The target is a DUF1905 domain-containing protein with the sequence: MQQAYTFDGDLWAYGGEASWVFVTVPSEVSADIRARPRPPRPGFGSLKVGVRVGGTSWSTSIFPDAKSGCYVLPVKKAVRTAERLDDGDTLTVELTLRE

The starting binder is a nanobody (VHH) of 126 residues: EVQLVESGGGVVQPGGSLRLSCAASGFIDPNYVMHWVRQAPGKGPEWVSSIDYKGRIILYADSVKGRFTISRDNSKNTLYLQMNSLRPEDTALYYCARTYFDPDDFDWYSGRYDYSSQGTLVTVSS

Structure prediction before any mutation:
């Protein structure tokens, strides 16, 4: 069963020398995702997702962030350029769990 | 070119502890995520744990949560795995790996492990 979520979030930069940019999955959505049963799988232990922001869709993974206790969603440069997004901007995210 | 060298393996009784180290040579690029991976005899590789450059995103396989702790010391270019409460099913060849995540094309699905060495054997036996 695919589960879909819609939420608003703000872009933030990972910082330091890495140029990764994320949006935090809100705590209620993160808790619901964390509570879902999942089969064991090989690889990085990441949770695969499909994402839509504005007119752009792509596939990626979400990761637990120890600082916030929430999942974080990377938003790659091509998406930020296409959607004219900068650090601190608010975006509406449609997130679909895939496996 | 970066080389990864593991050490710290050995024989330990169930319930015991070991600490693995993985020394990296050369420049550490913060866009790499570091991993511990293990391979038991006759089985395929099994991911164990991952840590990002800042130690903010830390992941564990369900089979090791609460028992294993990944850490890194960027001043020494060294990755660690503290293994506590060891069980016979933890017996495996352990090696470190890395995955590059390009900030301009963050494609987690295409990420592949870079393996650099033979690993270090951990045997848990009573």
């Amino acid at each position: 069963m695919q589960q879909a979520y819609t939420f608003d979030g703000d872009l933030w930069a990972y910082g330091g020398e890495a140029s990764w940019v994320f949006v935090t999955v809100p705590s209620e959505v993160s808790a619901d995702i964390r509570a879902r049963p999942r089969p064991p799988r090989p690889g990085f232990g990441s949770l695969k997702v499909g994402v839509r922001v504005g007119g752009t869709s792509w596939s990626t993974s979400i990761f637990p962030d120890a600082k916030s206790g929430c999942y974080v969603l990377p938003v790659k440069k091509a998406v930020r350029t296409a959607e004219r997004l900068d650090d601190g901007d608010t975006l509406t995210v449609e997130l679909t769990l895939r496996e | 070119e970066v080389q990864l060298v593991e050490s710290g393996g050995g024989v330990v009784q169930p319930g015991g502890s070991l600490r693995l180290s993985c020394a990296a040579s050369g420049f550490i690029d913060p866009n790499y995520v570091m991993h511990w991976v293990r391979q038991a005899p006759g089985k395929g590789p099994e991911w164990v744990s991952s840590i990002d450059y800042k130690g903010r995103i830390i992941l564990y396989a369900d089979s090791v949560k609460g028992r294993f702790t990944i850490s890194r010391d960027n001043s020494k270019n060294t990755l660690y795995l503290q293994m506590n409460s060891l069980r016979p099913e933890d017996t495996a060849l352990y090696y470190c790996a890395r995955t590059y995540f390009d900030p301009d094309d963050f494609d987690w699905y295409s990420g592949r492990y870079d393996y650099s060495s033979q690993g270090t054997l951990v045997t848990v036996s009573s």

The site includes the target's aromatic residues W12, F22 and F63 on strands and Y14, W20 and F44 in loops, along with the charged D65, K67, K76 and K77. Residues are numbered sequentially along each chain, without an antibody numbering scheme. Every mutation is in the binder, and each mutant is built on and compared with the baseline, the best design up to that point. All structures and effects on binding are computed, and none has been tested by experiment.

The first mutant carries F101R, replacing a phenylalanine that rests against target W20 and hydrogen bonds to it through the backbone. Predicted affinity is essentially unchanged, and the starting design remains the baseline. Arginine keeps both interactions, which suggests that neither requires an aromatic ring at this position.

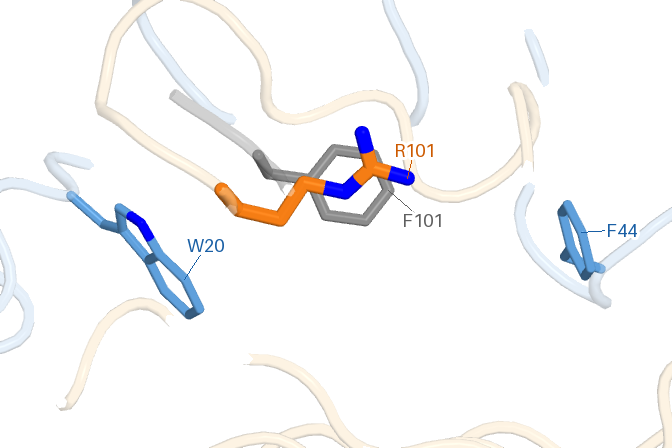
F101R beside target W20 and F44, with the old side chain in gray, the new one in orange and target residues in blue. Throughout, dashed lines are the polar contacts of just the one model drawn; the text goes by what most predictions agree on, which may be fewer bonds.

Binder D52 lies against target Y14 and forms a hydrogen bond with it. With D52V, the nanobody is less likely to bind, by the model, and the mutation is dropped. No reliable bound structure emerges, so the cause can only be inferred: valine has no side-chain oxygen to maintain that bond.

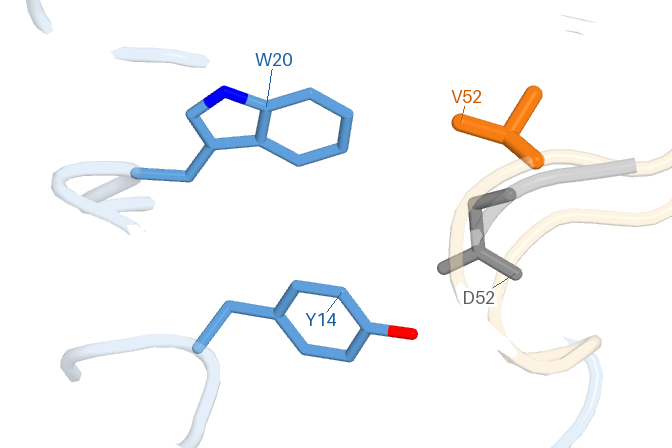
D52V with target Y14 and W20.

P30Y and W108F are introduced together, at a proline that touches target E17 and a tryptophan that contacts target F44 and F63. The pair is expected to enhance affinity and becomes the baseline. Y30 lies along target Y14, G15 and G16, whereas F108 only grazes target F44. Binder Y53 also gains a backbone hydrogen bond to target Y14, and binder Y109 meets target F44. Broader coverage of the Y14 loop is a plausible source of the gain, although this mutant cannot separate the two mutations.

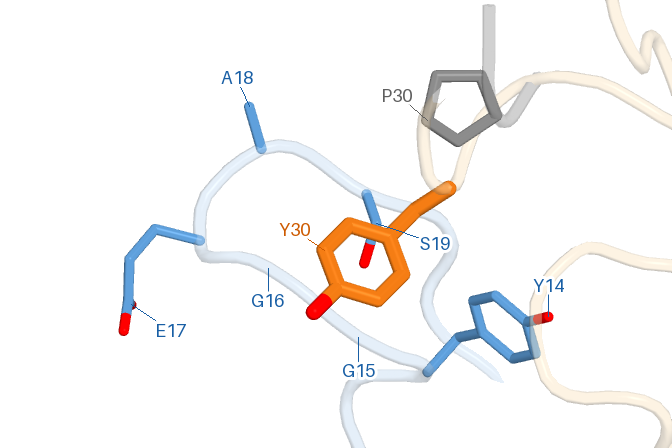
P30Y with the target segment from Y14 to S19.

D52E lengthens by one methylene an aspartate that now contacts target W20 as well as bonding to target Y14. This mutant comes out behind in the prediction, so aspartate stays. Glutamate still bonds to Y14, but the W20 contact disappears, as does the backbone bond from binder Y53 to Y14. Since the charge is the same, the position appears sensitive to side-chain length.

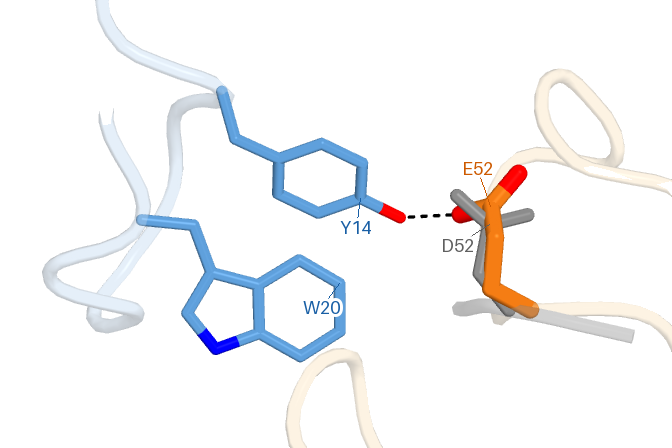
D52E with target Y14 and W20.

In the current baseline, binder F101 sits against target W20 and F63, and F101I exchanges its ring for a branched aliphatic group. The model finds this mutant more likely to bind, and it is carried forward. I101 touches only W20, but nearby binder D104 moves from target K76 to K77, forming a bond between their backbones, while binder D105 takes up K76. Binder Y30 loses its contact with target G16. The smaller side chain may let its own loop settle more favorably against the two lysines.

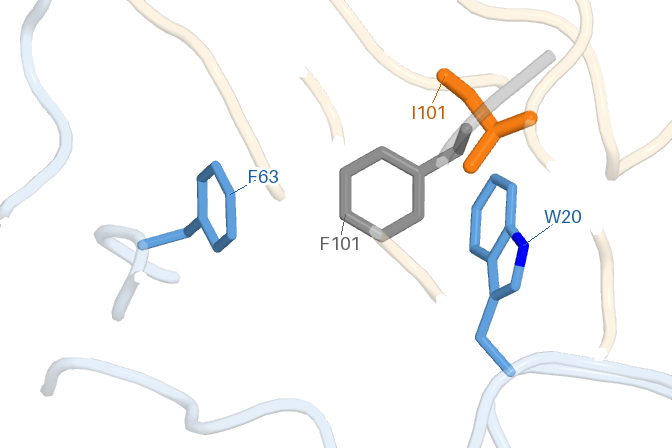
F101I with target W20 and F63.

F108W restores the original tryptophan in place of a phenylalanine that by now contacts target F44 and F63. It comes out ahead in the prediction and joins Y30 and I101 in the baseline. W108 itself contacts only F63, and binder D105 leaves target K76. However, binder N31 gains hydrogen bonds to target W20 and the backbone of target A18, and binder Y30 gains contact with target G15. The benefit may therefore be indirect, through the seating of the whole nanobody. It also suggests that P30Y supplied the earlier pair's advantage.

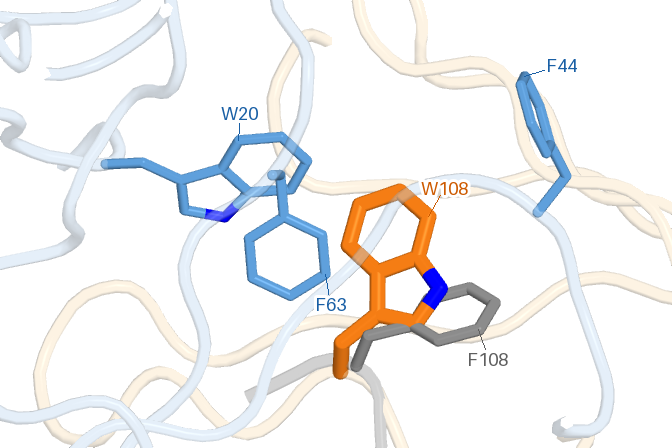
F108W with target W20, F44 and F63.

W108Y puts a third aromatic residue at this position, where tryptophan leans on target F63. The change is expected to reduce affinity and is not kept. Tyrosine still reaches F63, and contacts appear with target F22 and K76, but both hydrogen bonds of binder N31 are lost and binder V33 parts from target W20. Like phenylalanine, tyrosine may be too small to support the arrangement seen with the indole.

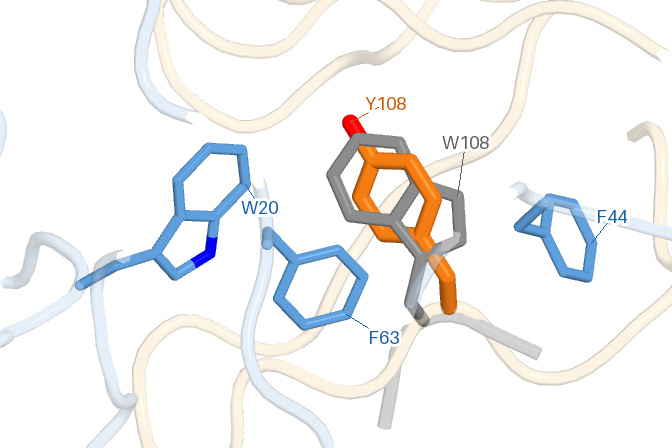
W108Y with target W20, F44 and F63.

The neighboring binder residue, Y109, hydrogen bonds to target S46 and touches target F63. Y109W comes out level in the prediction, leaving the baseline as it is. Tryptophan keeps a bond to S46 and contacts target F44 in place of F63, apparently an even exchange of aromatic partners.

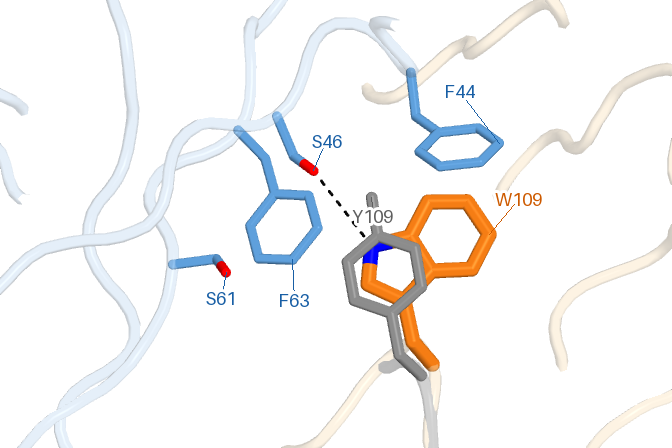
Y109W with target F44, S46, S61 and F63.

N31R and R56H alter two polar positions at once. N31 bonds to target A18 and W20. R56 lies against target W12, D65 and the like-charged K67, with a salt bridge to D65 and a backbone bond to target A66. By the model, the double mutant is less likely to bind, and it is set aside. R31 loses both bonds and scarcely reaches W20. H56 keeps its neighbors and adds target Y14, but a hydrogen bond replaces the salt bridge. Either loss could be responsible, and new bonds elsewhere to target A18 and K67 do not seem to compensate.

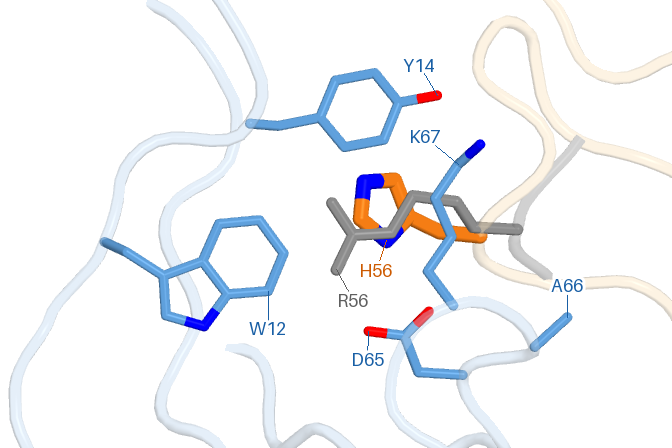
R56H with target W12, Y14, D65, A66 and K67.

Another mutant combines I57S and F106W. I57 touches target F63, while F106 nestles among target W20, F22, F63 and P74. The combination is expected to reduce affinity sharply, and neither mutation is retained. The model gives no dependable placement from which to read new contacts. Serine may remove useful hydrophobic surface, and tryptophan may crowd the space that phenylalanine fills, but their shares are unknown.

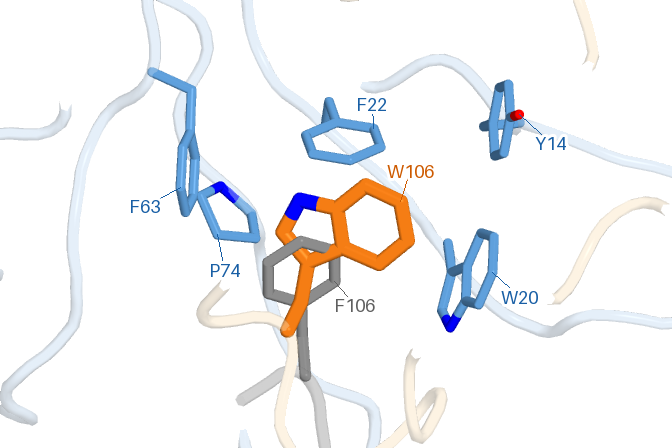
F106W with target Y14, W20, F22, F63 and P74.

N31F with D52V makes two hydrogen-bonding residues nonpolar, the first a partner of target A18 and W20 and the second of target Y14. The prediction puts this mutant far behind the baseline, which stands. F31 lies against target A18, S19 and W20, and V52 against target Y14 and W20, yet the hydrogen bonds at both positions are gone. Binder K54 also loses its bond to the Y14 backbone. Nonpolar contact seems a poor substitute for these bonds, in keeping with the earlier result for D52V alone.

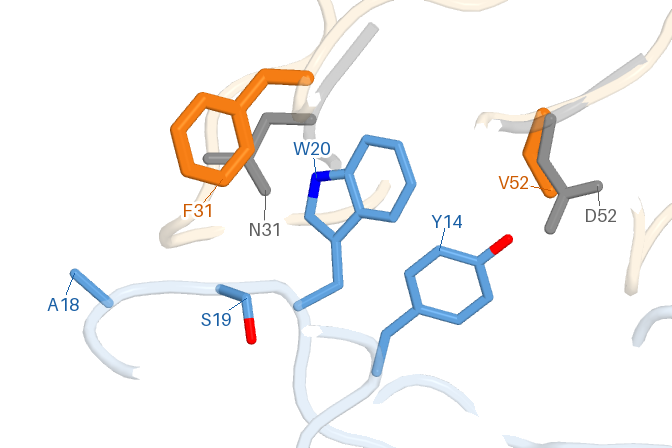
N31F and D52V with target Y14, A18, S19 and W20.

L59H and I101T make two aliphatic positions more polar. L59 covers target G45, F63 and P64, and I101 meets target W20 through packing and a backbone hydrogen bond. The resulting nanobody is much less likely to bind, by the model, and is not taken further. Its bound geometry is too uncertain to interpret. Weaker hydrophobic packing is a reasonable explanation, though it cannot be assigned to either mutation.

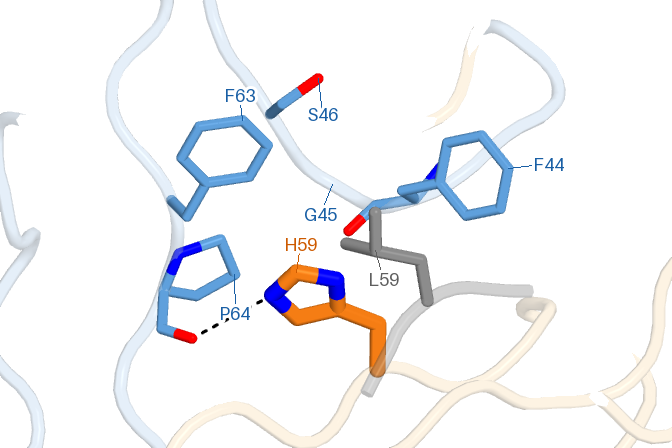
L59H with target F44, G45, S46, F63 and P64.

R56I removes the positive charge that pairs with target D65, on a side chain that also contacts target W12 and K67. A reduction in affinity is expected, so arginine remains. Isoleucine touches target Y14 and D65 and preserves the backbone bond to target A66, but gives up the salt bridge and the W12 and K67 contacts. Both bonds from binder N31 vanish too. Arginine's interactions probably outweigh any repulsion from K67.

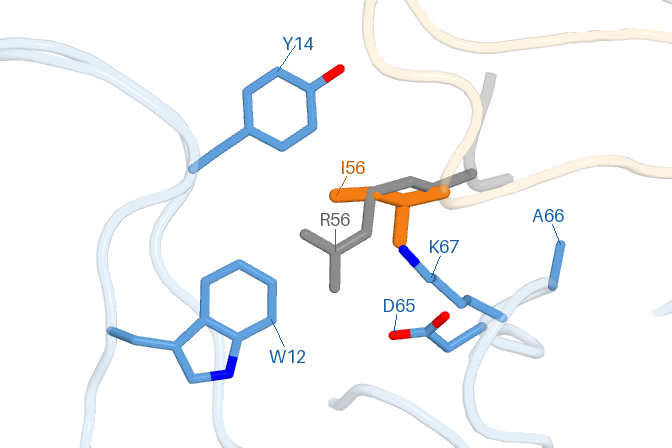
R56I with target W12, Y14, D65, A66 and K67.

The same R56I mutation is then paired with N31H, changing both the salt-bridge partner of target D65 and the asparagine bonded to target A18 and W20. This mutant comes out far behind in the prediction and is discarded. I56 behaves as before, while H31 makes neither bond and only brushes W20. Binder V33 and D52 also lose contact with W20, and the backbone bond to it passes from binder I101 to D102. The deficit exceeds that of R56I alone, which implies an added cost from N31H, perhaps because a ring fits poorly where the small amide sits.

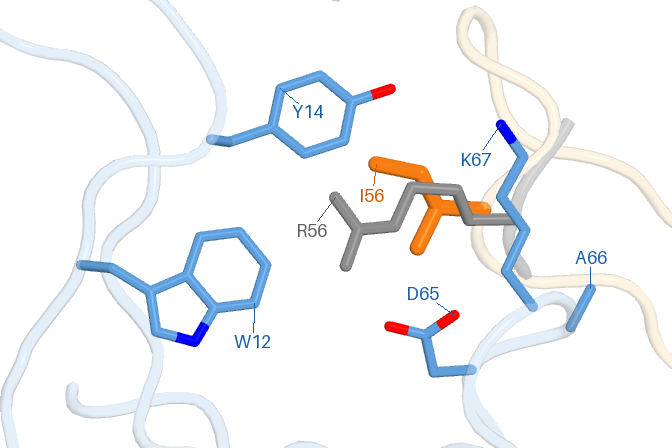
R56I in the double mutant, with target W12, Y14, D65, A66 and K67.

Binder D104 rests against target K77, with a hydrogen bond joining their backbones. D104M makes no appreciable difference to expected affinity, and the baseline is unaltered. Methionine preserves both interactions, suggesting that the main chain matters more here than the negative charge.

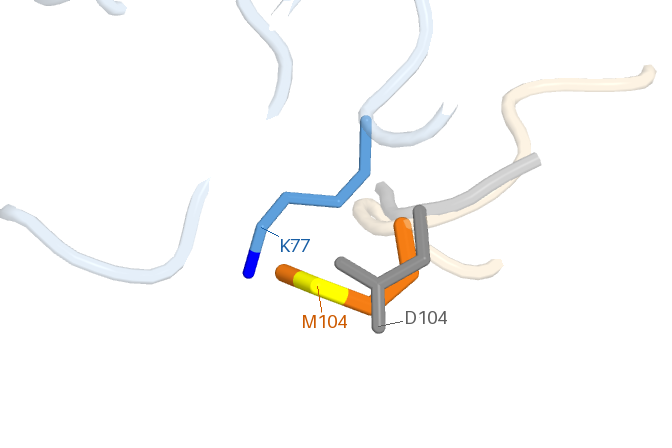
D104M with target K77.

I101L shifts the branch point of a residue that packs against target W20 and bonds to it through the backbone. The mutant is less likely to bind in the model, and isoleucine is kept. Leucine still touches W20 but lacks the backbone bond, and W20 also loses its bond with binder N31 and its contacts with binder D52 and P103. Because phenylalanine and arginine perform alike in the starting design, branching at the beta carbon is probably a helpful fit and not a strict requirement.

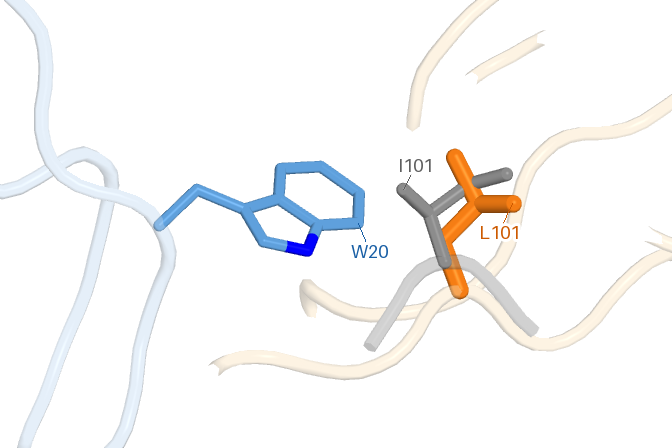
I101L with target W20.

The best design of the series carries P30Y and F101I, with W108 as in the starting sequence. It comes out far ahead of the start in the prediction, and its interface is modeled with confidence. Its sequence is: EVQLVESGGGVVQPGGSLRLSCAASGFIDYNYVMHWVRQAPGKGPEWVSSIDYKGRIILYADSVKGRFTISRDNSKNTLYLQMNSLRPEDTALYYCARTYIDPDDFDWYSGRYDYSSQGTLVTVSS

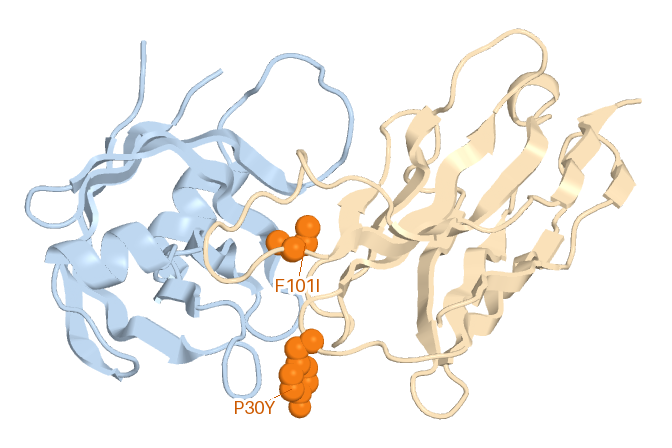
The final complex, with the target in pale blue, the binder in pale orange and the side chains that differ from the start as orange spheres.

Taken together, the predictions favor a binder that engages target Y14 and W20 with both close packing and hydrogen bonds. On the binder, this means tyrosine at position 30, the short polar side chains of N31 and D52, backbone bonds from Y53 and K54, and isoleucine at 101. Around target F63 they favor the hydrophobic set of binder I57, L59, F106 and W108, with tryptophan preferred to either smaller aromatic at 108. The evidence for the other three rests on their contacts and on double mutants. Beside target D65, the preferred binder residue is R56, which can form a salt bridge.

Binder positions 104 and 109 each tolerate a substitution that preserves their hydrogen bond. The changes to avoid, by the model, are a longer or nonpolar residue at 52, leucine at 101 and loss of the arginine at 56, along with combinations that put bulk at 31 or bring polar residues into the hydrophobic contacts.